Substitutions in an antibody Fv against a nucleotidyltransferase family protein

The Fv covers a surface of its target, a nucleotidyltransferase family protein from Candidatus Uhrbacteria, formed by the N-terminus and first helix, part of another helix, and neighbouring strands. Charged and hydrophobic side chains lie close together there.

Target: MQKIDIVHIIEEDECMMKVLRAVYTLQLPDWWIGAGFIRNKIWDMLQGEGCVPPGDIDVVYFDPANLLEDQEKIYEHQLENIYPTGKWSVKNMARMHVVNGDDPYVSSLDAIAHWPETATAVAVTLDESEKVLFQTPHGADDLLQMIIRPTPVFKKKLEEFRRRTEKKNWKEKWSKVQIKG

Starting Fv: VH: DVQLQESGPSLVKPSQTLSLTCSVTGDSVTSDSWSWIRKFPGNRLEYMGYVIVIGITFYNPSLKSRISITRDTSKNQYYLDLNSVTTEDTATYYCANGDFGYWGQGTLVTVSA VL: DIVLTQSPATLSVTPGNSVSLSCRASQSIYQDLHWYQQKSHESPRLLIKYAETLESGIPSRFSGSGSGTDFTLSINSVETEDFGMYFCQQSFSLPLTFGGGTKLEIK

The predicted pose of the binder on its target:
Amino acid sequence: MQKIDIVHIIEEDECMMKVLRAVYTLQLPDWWIGAGFIRNKIWDMLQGEGCVPPGDIDVVYFDPANLLEDQEKIYEHQLENIYPTGKWSVKNMARMHVVNGDDPYVSSLDAIAHWPETATAVAVTLDESEKVLFQTPHGADDLLQMIIRPTPVFKKKLEEFRRRTEKKNWKEKWSKVQIKG
Amino acid sequence: DVQLQESGPSLVKPSQTLSLTCSVTGDSVTSDSWSWIRKFPGNRLEYMGYVIVIGITFYNPSLKSRISITRDTSKNQYYLDLNSVTTEDTATYYCANGDFGYWGQGTLVTVSA
Amino acid sequence: DIVLTQSPATLSVTPGNSVSLSCRASQSIYQDLHWYQQKSHESPRLLIKYAETLESGIPSRFSGSGSGTDFTLSINSVETEDFGMYFCQQSFSLPLTFGGGTKLEIK
Repeated sequence: MQKIDIVHIIEEDECMMKVLRAVYTLQLPDWWIGAGFIRNKIWDMLQGEGCVPPGDIDVVYFDPANLLEDQEKIYEHQLENIYPTGKWSVKNMARMHVVNGDDPYVSSLDAIAHWPETATAVAVTLDESEKVLFQTPHGADDLLQMIIRPTPVFKKKLEEFRRRTEKKNWKEKWSKVQIKG
Repeated sequence: DVQLQESGPSLVKPSQTLSLTCSVTGDSVTSDSWSWIRKFPGNRLEYMGYVIVIGITFYNPSLKSRISITRDTSKNQYYLDLNSVTTEDTATYYCANGDFGYWGQGTLVTVSA
Repeated sequence: DIVLTQSPATLSVTPGNSVSLSCRASQSIYQDLHWYQQKSHESPRLLIKYAETLESGIPSRFSGSGSGTDFTLSINSVETEDFGMYFCQQSFSLPLTFGGGTKLEIK
């Protein structure tokens, strides 16, 4: 399976496309949906699962002109009205470097590149033609091979990476997952 | 090591169906994505379509009503069917794996009355 | 569909000299751009994947660079076995598309 296959899988999935179209209507600057939205779908499919509703939906955007956390909550409320799931998370990456202990990010994809696992540091967005755009700052190989591996940033924070891996216990849900790190 | 080989007719009449087989050795046909690509006279390459590991297909919109890609896991093969061919379908046809790291040798198909 | 424009169409070079081949995309494709070599009567051969990553078994005189819309394949000190066709290909969006090619020929 290749990176482009993920684009095709998502464009053919009505559940995922409804989520992407909902976020698109907000017209957020530099918005992406990342992490488990993609990873969980691909890993469910690799283990023979059918159409499974998404779990938590992590929306990120980049707007240095409005850093108010209340604005993120307004967007979460708007999304819940469009597509009720109770699982929306909306974060402005222009403010999140303080919370994460990083230098300021230059874009949403830059922020995503700092996430804990390479298979988690993946993201999708939707263009005006309803084409899915898929990006993987550290490549898609670990996602496609079901490997949990720290990103370069988290290779410097291995205790935090290991505590997260233990808490998440991904191998319980996906028995084919391999932990490298 | 993965090897791909195309087989099928070298001459097809207009309006007929062009049918090609790709035989895969060294990997399972269900372990990767498998593509058909063709090269026209004049060196223009066209991606025709593929089947991904879970059986979903994609067909180039330029061919969508005429093309079918299928696979047979028992023979470890996948297939191209191109309906209603014209002389403009004269090309060298290649099978390839998902990242295009492995290609077949190519088979020239001429469409002529 | 994403259009890839390769230039020049033909490039004549004396062995030992270095060359650069251009590929321009009709929209940003980030780094989802790959390079292939095809010699007469052979199948295409993958050289560079994801703009900059050299495929295993490819000589180090080949290198790739670029992102967004502008991409370059460089061959340092061209050897006689390097003559042939070179194609770029994008994997950003379906359908996958190829450039029109650059013919590298002996001067």

Fv residues carry the prefix H: (heavy chain) or L: (light chain), and target residues carry none. Numbering runs sequentially along each chain. Every structure and binding outcome here comes from computation, and none from measurement. Each step modifies the current lead, initially the starting Fv.

Step 1. The predicted grip of the L:Glu55Leu/L:Leu94Phe variant on the target loosens sharply. L:Glu55 has no steady target contact, whereas L:Leu94, in CDR-L3, rests against Ile4 and His8 of the first helix and makes a backbone hydrogen bond to Lys131. The variant cannot be placed reliably on the target, so its contacts are unknown.

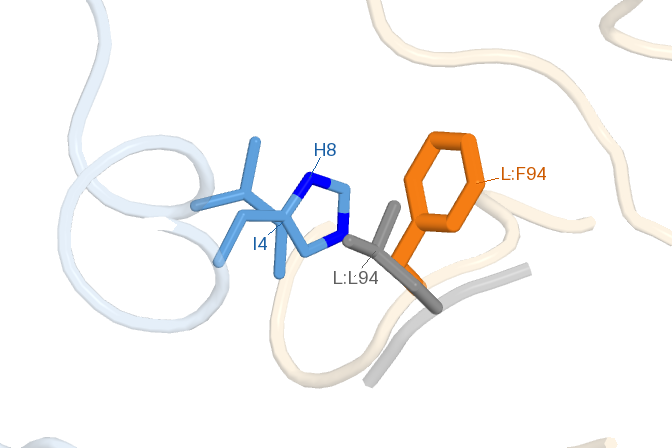
L:Leu94Phe beside Ile4 and His8, with the old side chain gray, the new one orange and target residues blue. Dashes in these pictures mark polar contacts in a single prediction; the text follows the consensus of the predictions, so the two can differ.

Step 2. In silico, L:Leu94Phe alone should greatly lower affinity. This substitution is enough to leave the Fv without a credible binding mode. Phenylalanine is still hydrophobic, so the likely difficulty is fitting a rigid ring where leucine meets Ile4 and His8.

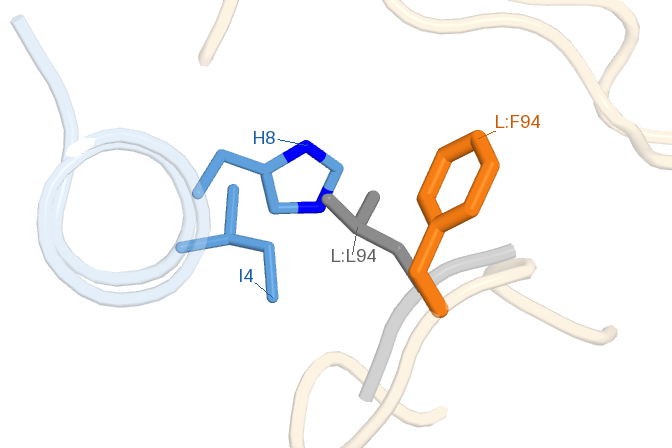
L:Leu94Phe with target residues Ile4 and His8.

Step 3. On a first computed look, L:Tyr30Asn seems to hurt binding badly. The tyrosine, in CDR-L1, lies against Trp32 and Gln135 on the target's strands. No dependable complex emerges with asparagine, which is probably too small and polar to replace the ring's broad face.

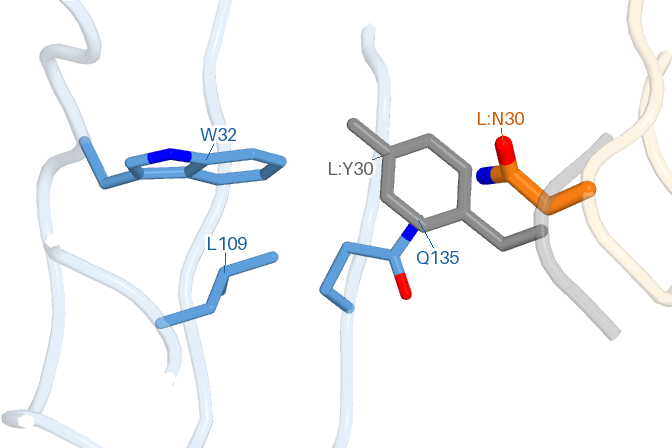
L:Tyr30Asn near Trp32, Leu109 and Gln135.

Step 4. The L:Ser93Gln/L:Leu94Val variant is expected to bind far more weakly than the current lead. L:Ser93 only grazes Ile4 and Lys131. Valine may be too short to reproduce leucine's packing on Ile4 and His8, but the variant's placement is uncertain and either substitution could be responsible.

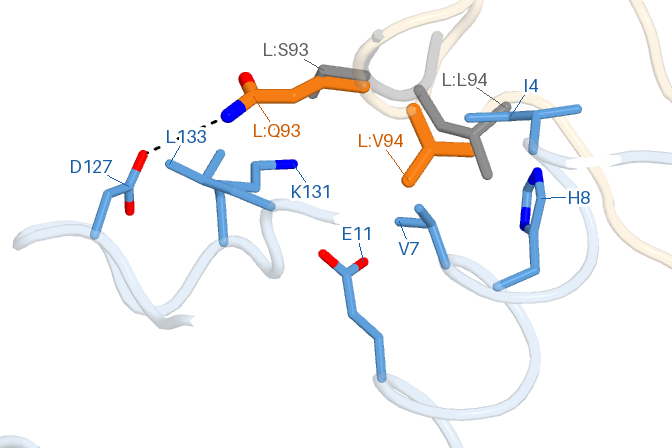
L:Ser93Gln/L:Leu94Val among target residues including Ile4, His8 and Lys131.

Step 5. With L:Tyr50Phe/L:Leu94Tyr, the modelled grip slackens greatly. L:Tyr50, which lies against Lys3 from CDR-L2, loses its hydroxyl, while a ring again replaces L:Leu94. The new contacts cannot be read, though step 2 casts suspicion on that ring.

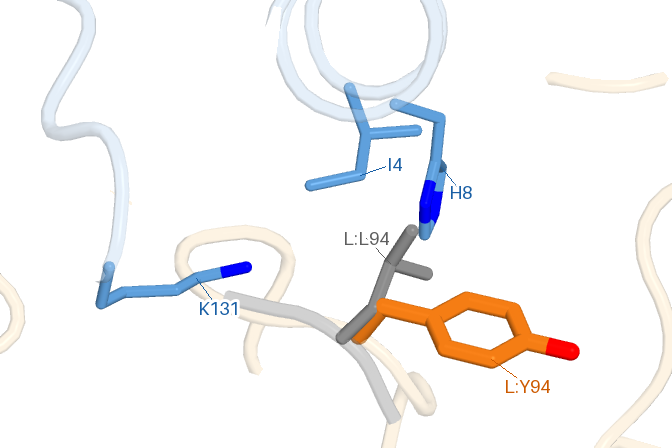
L:Leu94Tyr beside Ile4, His8 and Lys131.

Step 6. By computation, H:Asp99Asn/L:Leu94Phe should reduce affinity steeply. H:Asp99, in CDR-H3, contacts Gln2, and asparagine removes its charge. The variant finds no convincing orientation, but L:Leu94Phe does that alone, so little is learned about the charge.

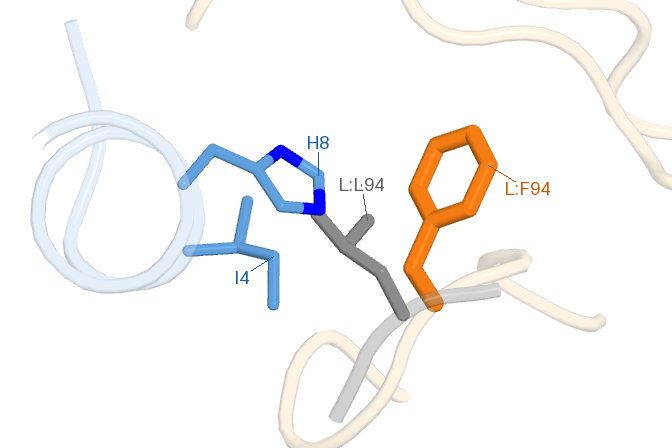
L:Leu94Phe next to Ile4 and His8.

Step 7. H:Ile52Met/H:Gly98Leu seems, in prediction, to damage binding severely. H:Ile52 in CDR-H2 sits against Asp5 and Ile9, and H:Gly98 in CDR-H3 brushes Gln2. Replacing glycine can crowd or strain a loop, but without a trustworthy structure the cause remains open.

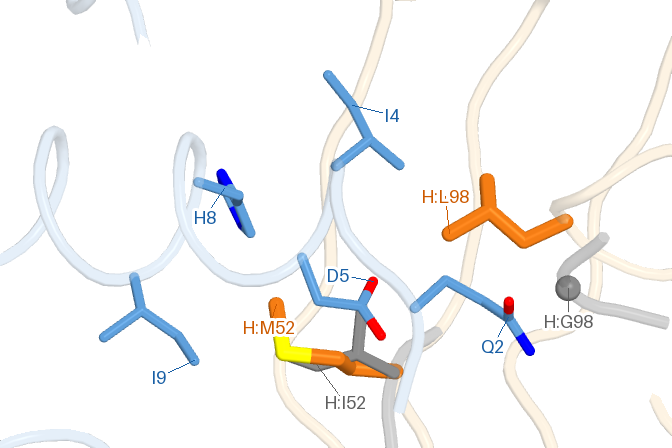
H:Ile52Met/H:Gly98Leu with Gln2, Ile4, Asp5, His8 and Ile9.

Step 8. The L:Asp32Val variant is predicted to bind much more weakly than the current lead. L:Asp32, in CDR-L1, forms a salt bridge with Lys3. Valine cannot pair with a charge, which plausibly explains why no well-defined complex results.

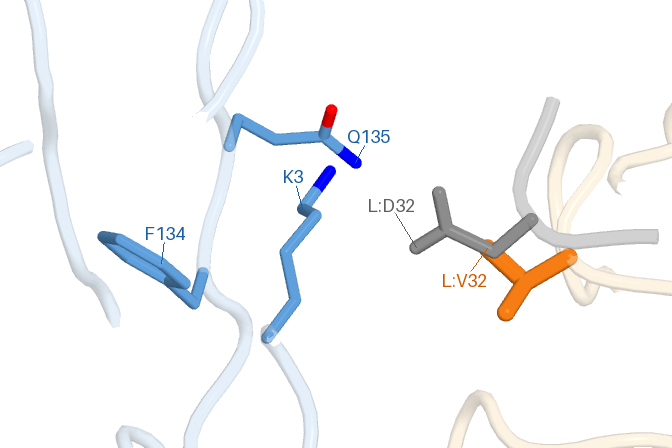
L:Asp32Val near Lys3, Phe134 and Gln135.

Step 9. The computed grip of the L:Tyr50Gln/L:Leu94Asp variant loosens drastically. One substitution removes the ring beside Lys3, and the other puts a charge where leucine meets the hydrophobic Ile4. Both could be costly, and the complex is too uncertain to distinguish them. The starting Fv remains the current lead.

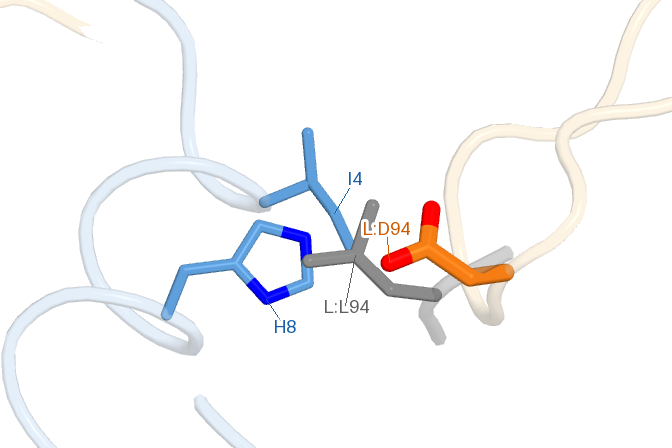
L:Leu94Asp beside Ile4 and His8.

Step 10. In silico, H:Ile52Met/H:Ile54Phe should raise affinity. H:Met52 keeps the contacts with Asp5 and Ile9 and adds His8. Also in CDR-H2, H:Phe54 reaches Met1, Met45 and Leu46, where isoleucine meets only Met45. Fuller coverage of this hydrophobic patch is a reasonable explanation, although neither substitution is tested alone. Methionine's acceptance here also points to H:Gly98Leu as the problem in step 7. The pair is carried forward.

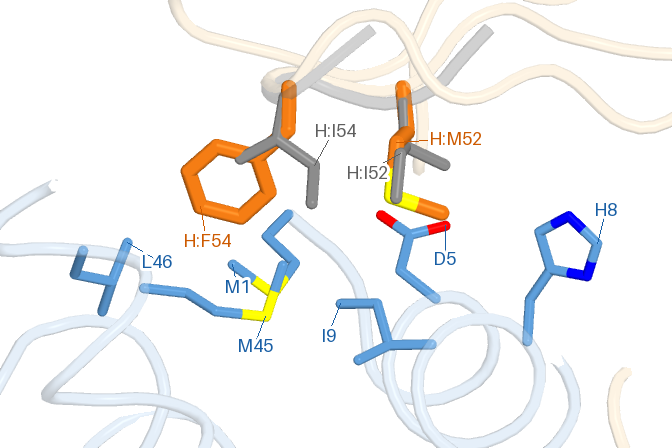
H:Ile52Met/H:Ile54Phe with Met1, Asp5, His8, Ile9, Met45 and Leu46.

Step 11. As modelled, H:Phe54Trp/H:Phe58His seems to hurt binding. Tryptophan stays against Met45 and hydrogen bonds to its backbone, but gives up Met1 and Leu46. H:His58 only skims His8, on which the phenylalanine rested, and H:Tyr50 stops packing against Asp5. The new bond apparently fails to repay the lost packing.

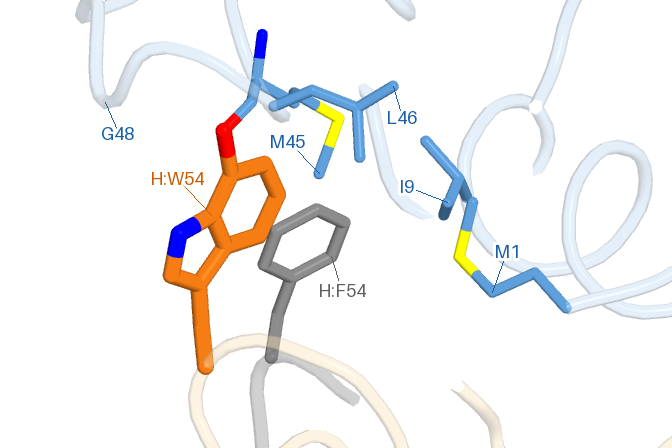
H:Phe54Trp among target residues including Met1, Met45 and Leu46.

Step 12. The L:Phe92Val variant is expected to bind far more strongly than the current lead. In CDR-L3, phenylalanine presses on Leu133, whereas valine makes only glancing contact with Ile4, Val7, Val132, Leu133 and Gln135. H:Met52 also loses His8. These contacts do not explain the gain, though removing the ring might relieve crowding. This variant becomes the current lead.

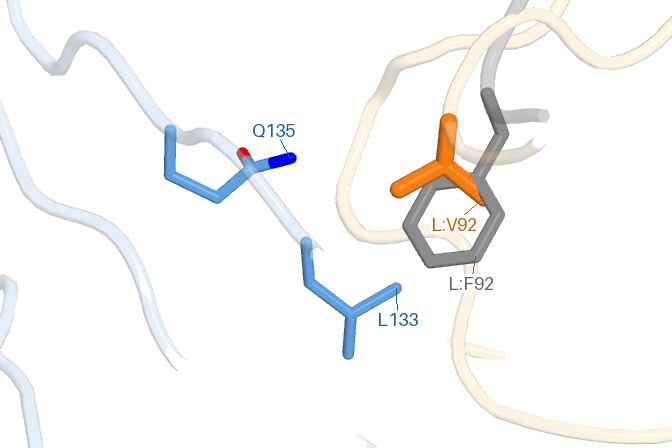
L:Phe92Val beside Leu133 and Gln135.

Step 13. With H:Phe54Val/L:Tyr30Gln, the predicted grip loosens. H:Phe54 covers Met45 and Leu46, but valine scarcely reaches Met45, and H:Val53 loses Met1. L:Gln30 retains Gln135 and hydrogen bonds to Lys3 and the Phe134 backbone, yet lacks tyrosine's contacts with Trp32 and Leu109. L:Asp32 loses a hydrogen bond to Gln135. Despite some added packing elsewhere, the loss of the rings appears to dominate.

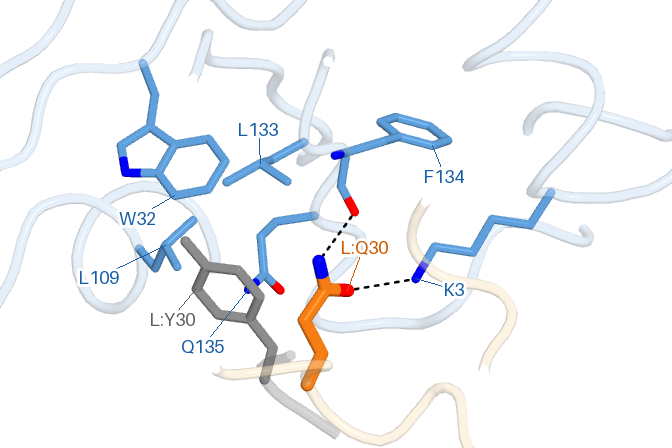
L:Tyr30Gln with target residues including Lys3, Trp32, Leu109, Phe134 and Gln135.

Step 14. By computation, H:Ile56Met/L:Val92Ile should increase affinity. H:Ile56, in CDR-H2, only brushes His8 and Met45, whereas methionine lies along the helix against His8, Ile9 and Glu12. L:Ile92 restores packing on Leu133 without a ring. Elsewhere, H:Phe54 gains Ile9 and L:Tyr50 regains Lys3. Longer reach may help at either position, and both substitutions enter the current lead.

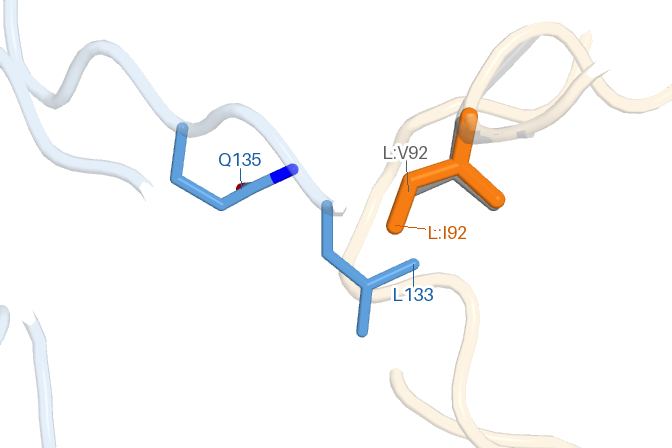
L:Val92Ile beside Leu133 and Gln135.

Step 15. In the model, L:Asp32Glu seems roughly binding-neutral. Glutamate preserves the salt bridge to Lys3 and the hydrogen bond to Gln135, suggesting that charge matters more here than length. A new hydrogen bond from the heavy chain's H:Asp32 to Gln2 brings no evident benefit, and the current lead stands.

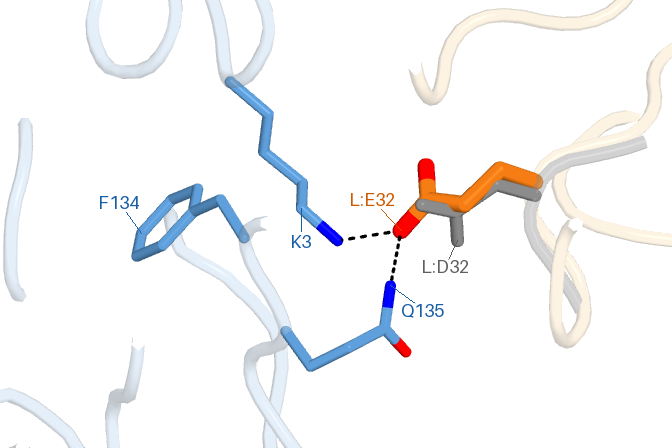
L:Asp32Glu near Lys3, Phe134 and Gln135.

Step 16. The H:Tyr50Pro/L:Tyr30Leu variant is predicted to bind far more weakly than the current lead. H:Tyr50, in CDR-H2, both packs against and hydrogen bonds to Asp5 and His8, while proline makes no lasting contact. L:Leu30 keeps Gln135 but misses Trp32 and Leu109, and H:Met52 trades Ile9 for His8. Losing either tyrosine could account for the decline.

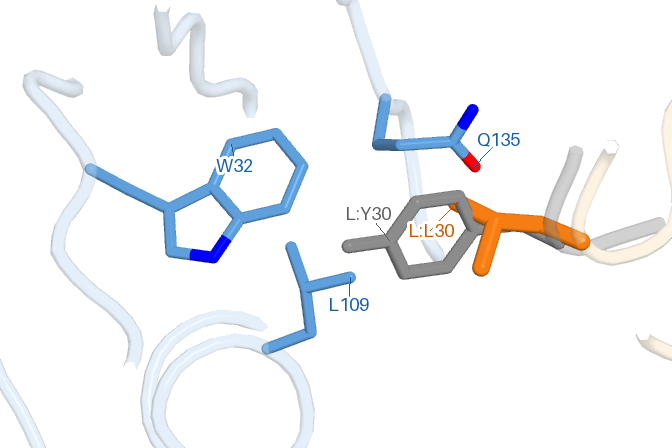
L:Tyr30Leu near Trp32, Leu109 and Gln135.

Step 17. The modelled grip of the L:Ser91Gln variant neither tightens nor loosens appreciably. At this CDR-L3 position both side chains merely graze Ile4, so the extra length seems to find nothing useful. Serine is retained.

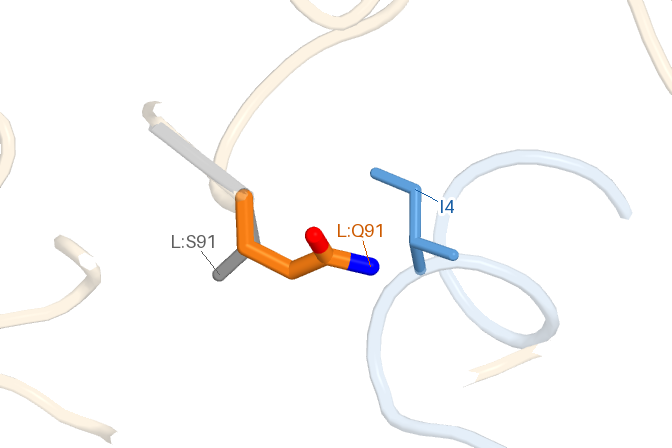
L:Ser91Gln beside Ile4.

The best design overall comes from step 14 and differs from the start by H:Ile52Met/H:Ile54Phe/H:Ile56Met/L:Phe92Ile. Its interface is modelled with confidence, and it is predicted to bind far better than the starting Fv.

Final Fv: VH: DVQLQESGPSLVKPSQTLSLTCSVTGDSVTSDSWSWIRKFPGNRLEYMGYVMVFGMTFYNPSLKSRISITRDTSKNQYYLDLNSVTTEDTATYYCANGDFGYWGQGTLVTVSA VL: DIVLTQSPATLSVTPGNSVSLSCRASQSIYQDLHWYQQKSHESPRLLIKYAETLESGIPSRFSGSGSGTDFTLSINSVETEDFGMYFCQQSISLPLTFGGGTKLEIK

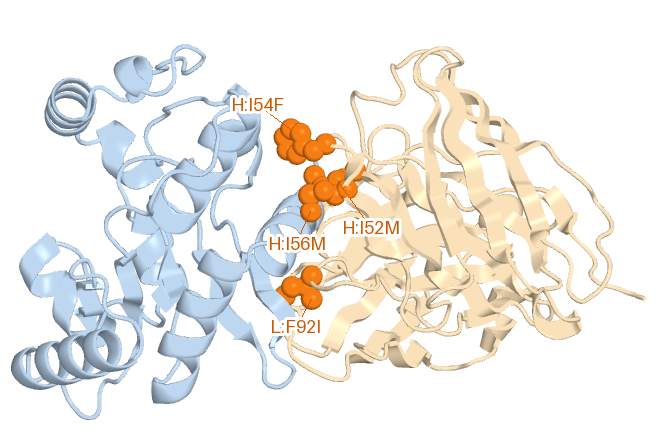
The whole final complex, with the target pale blue, the Fv pale orange and side chains that differ from the start as orange spheres.

On the heavy chain, the predictions favor broad CDR-H2 coverage of the helices: flexible H:Met52 and H:Met56 along Asp5, His8, Ile9 and Glu12, and aromatic H:Phe54 over Met1, Met45 and Leu46. Each arrives in a pair of substitutions, so individual contributions are uncertain. H:Tyr50 and H:Ser33 supply hydrogen bonds to Asp5, and H:Phe58 rests on His8.

On the light chain, they favor tyrosine at L:30 against Trp32 and Leu109, an acidic residue at L:32 for Lys3, valine or isoleucine at L:92 near Leu133, and leucine at L:94 against Ile4 and His8. They argue against phenylalanine at L:92 or L:94 and against removing the charge at L:32. On the weaker evidence of paired substitutions, they also discourage bulk at H:98, proline at H:50, and trading hydrophobic packing for new hydrogen bonds.